# A nanobody against a tail completion protein, mutant by mutant

Let's begin with the surface our nanobody covers on the tail completion protein. It is mostly helical, with a methionine, two tryptophans and a cysteine offering nonpolar contact, and two glutamates adding negative charge.

Here is the target: MRSLMFDILAVLPQKLGVALGVPCSTTVPCERPDSFVTVERTGGPSGPGRDNPYLAVQTWARTEAEAYTLALMAREWLTWCWEAIPEVCSVSVEGTLRFPDPDSRFERYQINVYMVTRP

And here is the starting binder: QVQLVESGGGMVQPGGSLRLSCAASGFTSDIPLMSWVRRAPGKGPEWVSTIFARADFTSYADSVKGRFTISRDNAKNTLYLQMNSLKPEDTALYYCTALVRVQSSGRYRVLDYWGQGTQVTVSS

Predicted complex (target, then binder):
């Protein structure tokens, strides 16, 4: 029986990783692949029977072009395929920002995503 | 009702080529994403390649990158996989899959559909 404890971070990385063909996780891996995606919750209110996660979806690659292509693919999935997660009631795909990581020399884009979820 | 029907499998020698096709029919709206997945004897499913409809973006498993090419013809609703430089480890039952957006009870759902598979055998 489903509970009121739906965790979007337990589901979304698996769906995105399969669709994009890259590793996808909730933290940056210790051994970084050449391309990967991370999903973090940055906030959002929650209450009984509903949650409103604000998510940062980051796409990482060695080149800007590869990171951007991953970001466009992630946006495509979030726009047209999000109903594959029945607990997600709505998705708003907001801005996409280039956000390079100078320390590791990875290129990175961030997609800001707002959702409404229910168990 | 959505149907996915694969064809083009067969026996081929190492180094050979095959082109798989998958005809999609019976959908009521767009098919935003299609994929190839394979199942080798005694193993679980292995993702091979994905293609999106609207952006024509593609991705490939490392094991096939540079040898396989996914494409689709949206006018014919057909998915293709061109397989070149085939190796014995490519032997598997190859499935076409699609995420199909359907409307049920006034709400859109995205359902994952699979074909019956087409056998590819690479041996000398």
């Amino acid at each position: 029986m489903r509970s009121l404890m739906f965790d979007i971070l337990a589901v979304l990385p698996q769906k995105l990783g399969v669709a994009l063909g890259v590793p996808c996780s909730t933290t940056v891996p210790c051994e970084r692949p050449d391309s990967f995606v991370t999903v973090e919750r940055t906030g959002g209110p929650s209450g009984p029977g509903r949650d409103n996660p604000y998510l940062a979806v980051q796409t990482w690659a060695r080149t800007e072009a590869e990171a951007y292509t991953l970001a466009l693919m992630a946006r495509e999935w979030l726009t047209w395929c999000w109903e594959a997660i029945p607990e997600v009631c709505s998705v708003s795909v907001e801005g996409t920002l280039r956000f390079p990581d100078p320390d590791s020399r990875f290129e990175r884009y961030q997609i800001n995503v707002y959702m409404v979820t229910r168990p | 009702q959505v149907q996915l029907v694969e064809s083009g499998g067969g026996m081929v020698q190492p180094g050979g080529s095959l082109r798989l096709s998958c005809a999609a029919s019976g959908f009521t709206s767009d098919i935003p994403l299609m994929s190839w997945v394979r199942r080798a004897p005694g193993k679980g499913p292995e993702w091979v390649s994905t293609i999106f409809a609207r952006a024509d973006f593609t991705s490939y498993a490392d094991s096939v990158k540079g040898r396989f090419t996914i494409s689709r013809d949206n006018a014919k609703n057909t998915l293709y996989l061109q397989m070149n430089s085939l190796k014995p480890e490519d032997t598997a039952l190859y499935y076409c899959t699609a995420l199909v957006r359907v409307q049920s009870s006034g709400r859109y759902r995205v359902l994952d559909y699979w074909g019956q598979g087409t056998q590819v055998t690479v041996s000398s």

Every structure and binding outcome we discuss is predicted by computer, not measured. We compare each mutant with the parent sequence, meaning the best design so far. Substitutions are always in the binder, and the residues they touch are the target's.

## A55Y + Y108K + V110I

In CDR2, A55 rests against target E76. In CDR3, Y108 meets E83, and V110 meets E83 and A84. Changing all three is expected to hurt. Y55 still touches E76 and I110 adds C81, but K108 only grazes E83, so an opposite charge may not make up for lost packing.

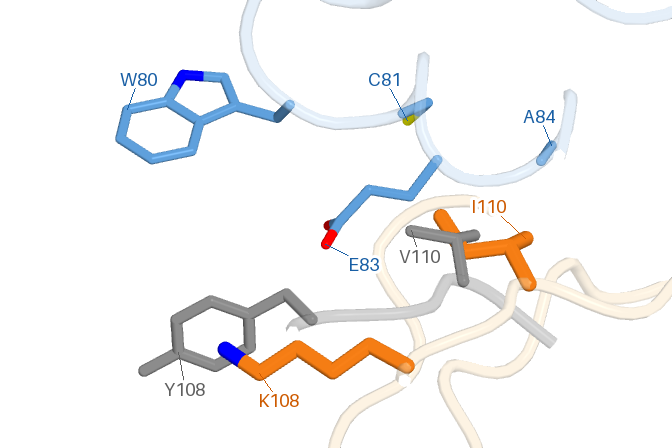
V110I and Y108K near target C81, E83 and A84, with old side chains gray, new ones orange and target residues blue. Dashes in these pictures mark polar contacts in a single prediction; a bond that most other predictions lack is treated as absent in the text.

## F52Y + R54Y

Now take two CDR2 residues: F52, lying against target M73, E76 and W77, and R54, against W80. We expect the tyrosines to hurt badly. No reliable binding arrangement emerges, perhaps because a hydroxyl fits poorly in the largely nonpolar surroundings of position 52.

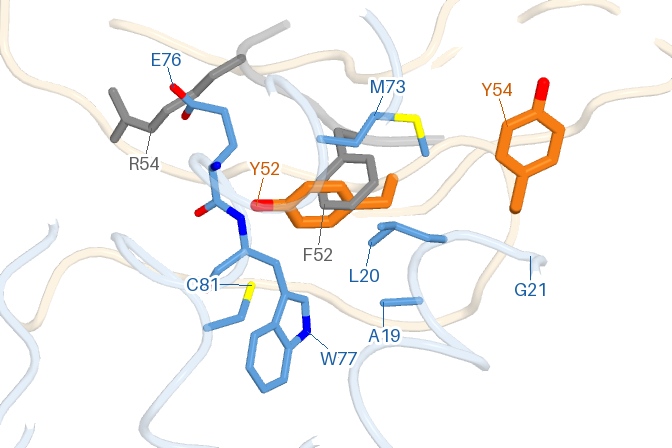
F52Y and R54Y near target M73, E76 and W77.

## F52L + R54N + R101H

The same two positions change alongside CDR3's R101, which forms a salt bridge with target E83. This too is expected to hurt greatly, leaving the binder's placement uncertain. Losing an aromatic ring and two positive charges probably removes too much at once.

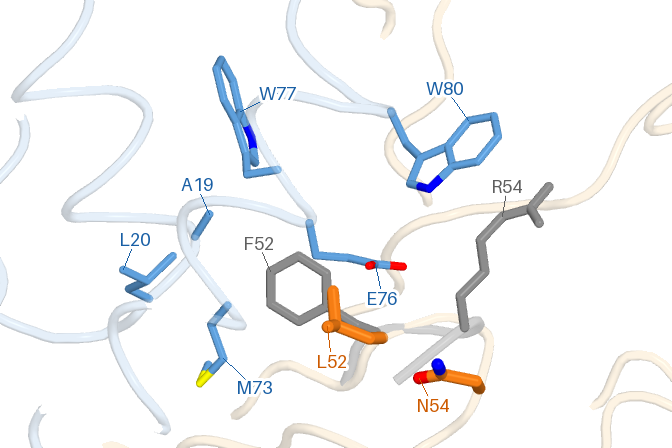
F52L and R54N, overlaid on the earlier pose, near target M73, W77 and W80.

## R101K + R107K

What about keeping the charge? Lysines replace R101, the partner of target E83, and R107, which hydrogen-bonds to the P86 backbone. The pair is expected to hurt severely, with no dependable pose. Arginine's longer reach and broader hydrogen-bonding group may matter.

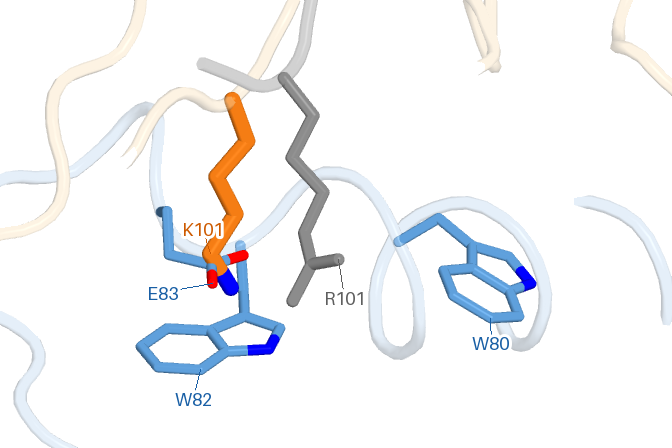
R101K, overlaid on the earlier pose, near target W80 and E83.

## D56G + Q103R

Neither D56 in CDR2 nor Q103 in CDR3 steadily touches the target. Their replacement is expected to help greatly, and this becomes the parent sequence. The new residues make no steady contact either, so contacts don't explain it. Possibly glycine relaxes the loop, or a more positive binder suits the target's glutamates.

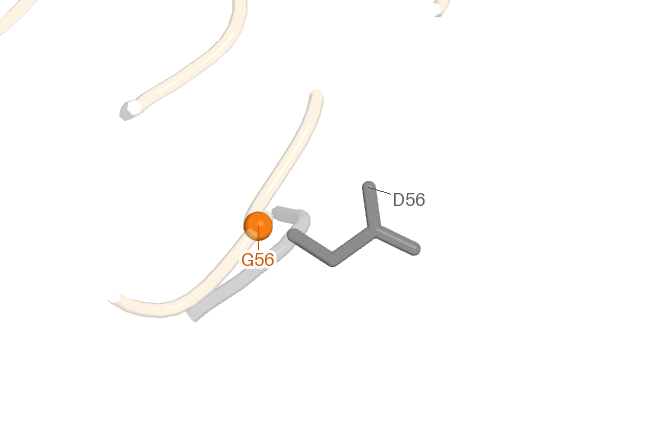
D56G, with no target residue close enough to draw.

## R101G + R109L

In this parent sequence, R101 still pairs with target E83, and CDR3's R109 leans on P86. Replacing both is expected to hurt a great deal. The binder has no convincing placement, plausibly because glycine cannot supply the salt bridge.

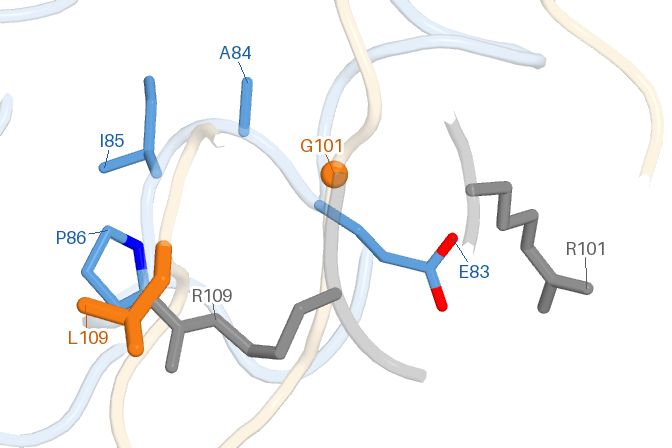
R109L and R101G, overlaid on the earlier pose, near target E83 and P86.

## R107G + V110E

R107 now only brushes target P86 and V88, while V110 sits against E83 and A84 and bonds to E83 backbone to backbone. Again we expect the changes to hurt badly. The pose is unresolved, and repulsion between the new glutamate and target E83 is a likely cause.

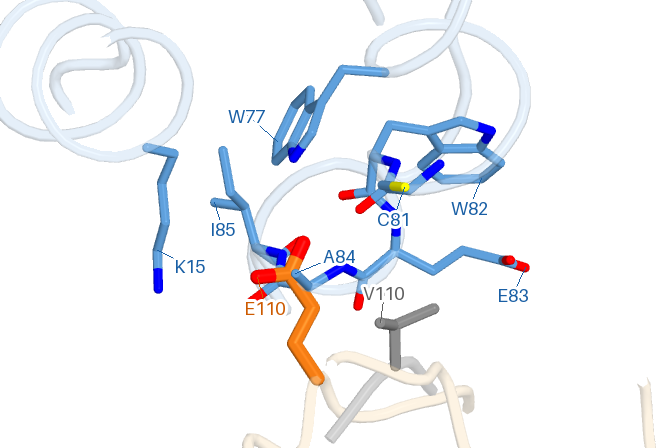
V110E, overlaid on the earlier pose, near target C81, E83 and A84.

## A55S + F57L + S104V

A55 touches target E76 and bonds to it through the binder's backbone. Nearby F57 covers L72 and M73, while S104 in CDR3 has no steady partner. This mutant is expected to help, and we carry it forward. S55 adds a side-chain hydrogen bond to E76, L57 keeps both contacts, and V104 stays unengaged. The extra bond may contribute, though no substitution is tested alone.

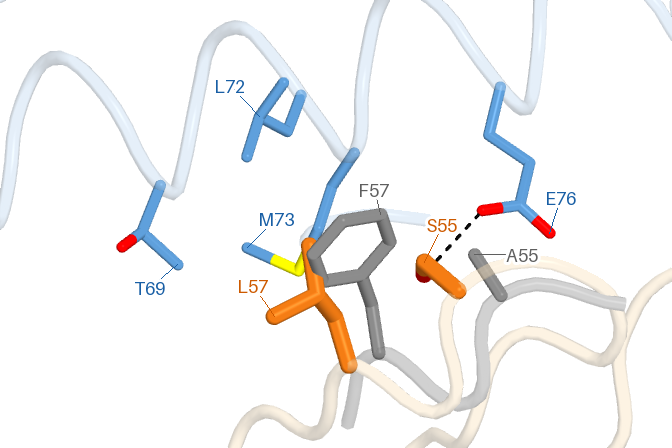
F57L and A55S near target L72, M73 and E76.

## S55L + R101K

Here we alter the partners of both target glutamates: S55 at E76 and R101 at E83. The combination is expected to hurt greatly. K101 keeps the salt bridge, but L55 merely rests against E76. Losing the hydrogen bonds there is probably part of the cost.

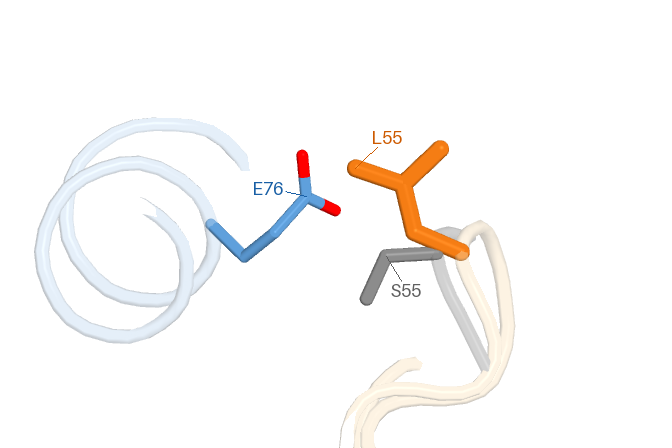
S55L beside target E76.

## F52Y + L57N + T58R

All three positions meet target M73: F52 and L57 closely, T58 faintly. Together these substitutions are expected to hurt severely, and no trustworthy pose remains. Surrounding a methionine with more polar groups likely spoils hydrophobic packing.

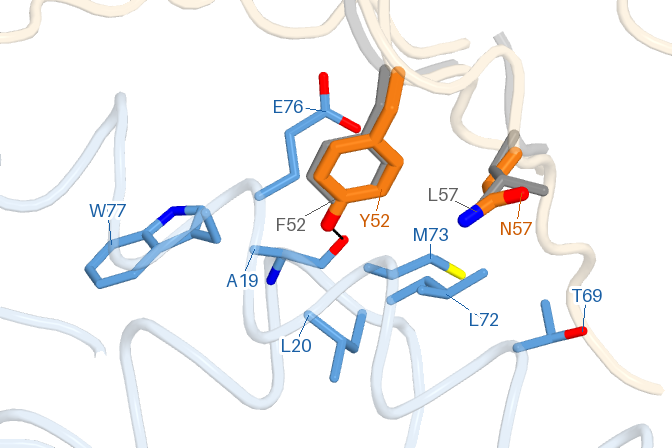
F52Y and L57N near target L72, M73 and W77.

## V102L + Y108I

Back in CDR3, V102 has no steady contact, and Y108 now only grazes target E83. We expect little difference, so the parent sequence stays. I108 settles against E83, but V110 loses its backbone bond there, so gains and losses may cancel.

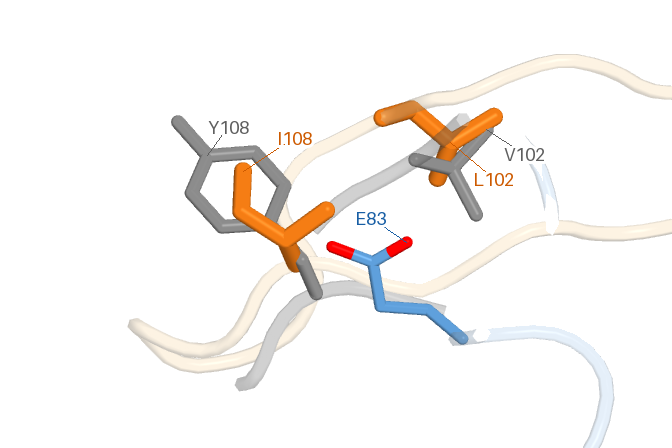
Y108I and V102L near target E83.

## L57I + R109V + V110L

L57 covers target L72 and M73, R109 holds the E83 backbone and touches P86, and V110 spans C81, E83 and A84. This set is expected to hurt greatly. I57 and L110 keep their partners, whereas V109 hardly reaches the target, which suggests the long arginine is missed.

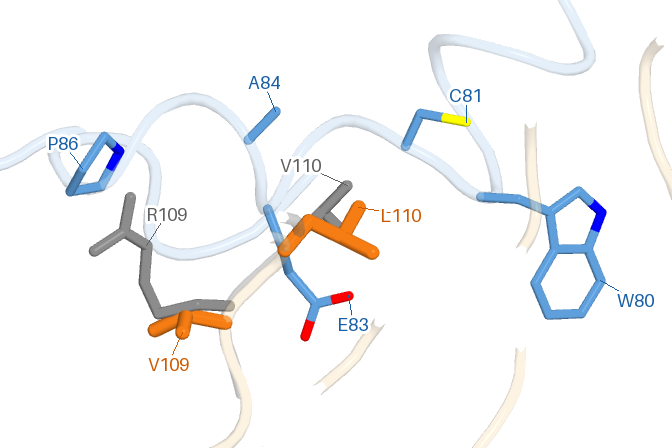
V110L and R109V near target C81, E83, A84 and P86.

## T50R + A53K + V110Y

In CDR2, T50 skims target A19 and A53 skims E76; V110 has its backbone bond to E83. Enlarging all three is expected to hurt badly. R50 and Y110 gain bonds to the A19 and W80 backbones, but positions 109 and 110 lose theirs to E83. The added bulk may displace CDR3.

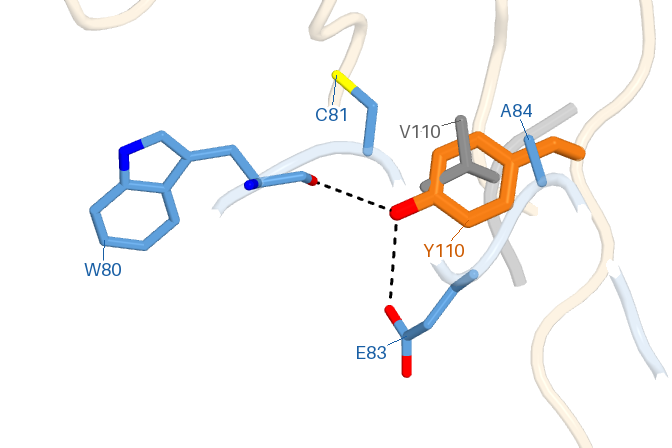
V110Y near target W80, C81, E83 and A84.

## L99S + R107G + R109H

Within CDR3, L99 touches target C81, both arginines touch P86, and each bonds to target backbone. We expect this mutant to hurt. S99 and G107 have no steady contact, and H109 only brushes E83 and P86, so the shorter residues apparently lack the reach.

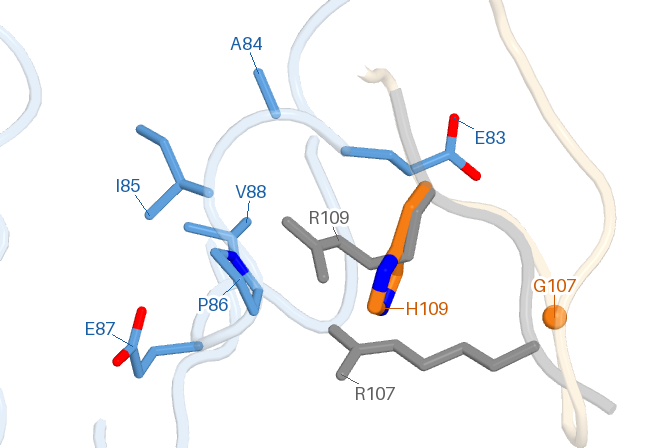
R109H and R107G near target E83 and P86.

## R54Q + L99P + R101K

R54 lies against target E76 and W80, L99 meets C81, and R101 pairs with E83. These substitutions are expected to hurt a great deal. Q54 and K101 preserve their contacts, but positions 99 and 110 both lose C81. Proline may distort the base of CDR3.

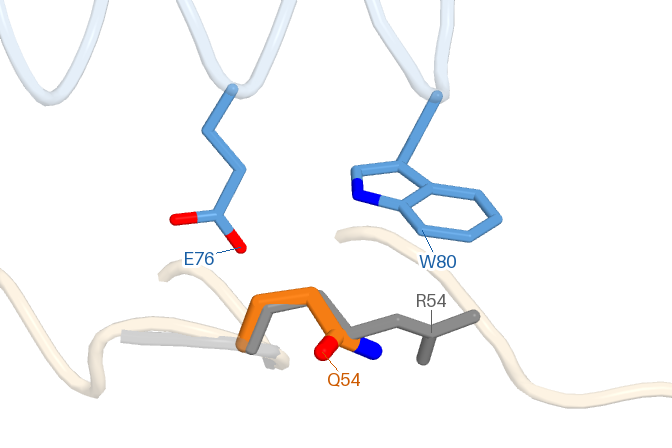
R54Q near target E76 and W80.

## P32V + Y108N

CDR1's P32 sits on target C81, and Y108 lightly touches E83. The pair is expected to hurt. V32 adds W80 and N108 hydrogen-bonds to E83, yet binder L33 loses A19 and L99 loses C81. Those nonpolar losses may outweigh the gains.

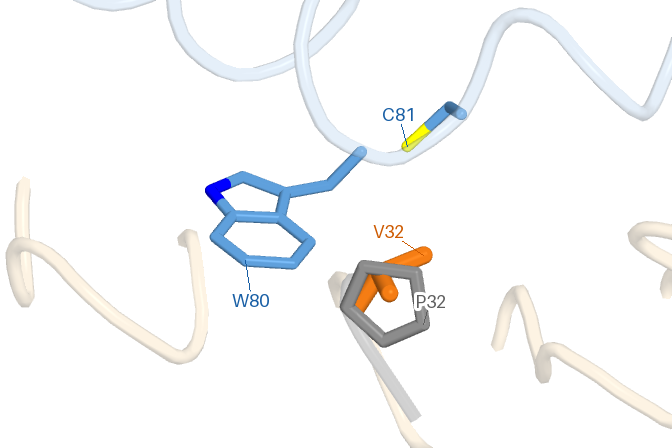
P32V near target W80 and C81.

## T50L + S59R + R107L

T50 skims target A19, CDR2's S59 touches M73, and R107 holds P86. The expected effect is about neutral, and we keep the parent sequence. L50 reaches L20, and R59 bonds to the L20 and G21 backbone, perhaps offsetting the loss of P86 at position 107.

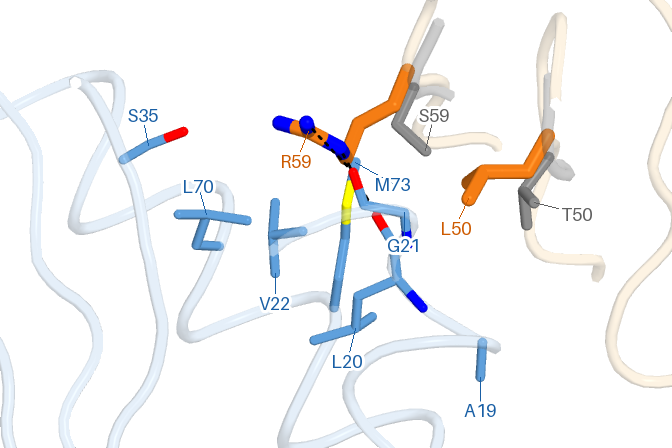
S59R and T50L near target L20, G21 and M73.

## R101Y + Y108N

Both positions face target E83, R101 through its salt bridge and Y108 only faintly. Changing them is expected to hurt. Y101 bonds to the W80 backbone instead, which probably cannot replace the charge pair, and N108 remains marginal.

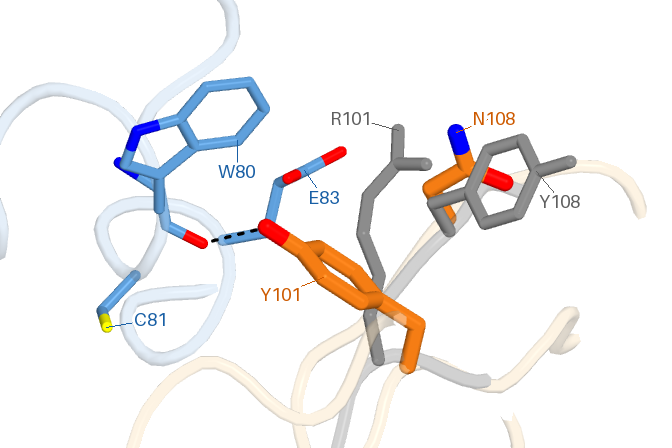
R101Y and Y108N near target W80, C81 and E83.

## A55S + D56G + F57L + Q103R + S104V

These five substitutions give our best design, predicted to bind far better than the start: QVQLVESGGGMVQPGGSLRLSCAASGFTSDIPLMSWVRRAPGKGPEWVSTIFARSGLTSYADSVKGRFTISRDNAKNTLYLQMNSLKPEDTALYYCTALVRVRVSGRYRVLDYWGQGTQVTVSS

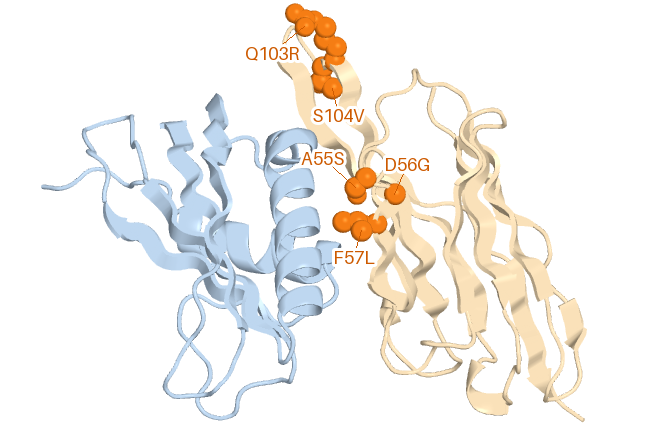
The final complex, target pale blue and binder pale orange, with side chains that differ from the start as orange spheres.

So what does this target want? Since substitutions always come in groups, we are inferring. In CDR2, the predictions favor phenylalanine at 52 and a hydrophobic residue such as leucine at 57, both over target M73. They favor R54 along W80 and a small hydrogen-bond donor at 55 beside E76. G56 and R103 are favored together, without steady contacts.

Around target C81 and A84, they favor the binder's nonpolar P32, L99 and compact V110. For target E83, they favor arginines at 101 and 109, one pairing with the charge and the other holding the backbone.

The combinations to avoid put polar groups at 52 and 57, bulk at 55, bulk or negative charge at 110, or shorter side chains at 99, 101 and 109.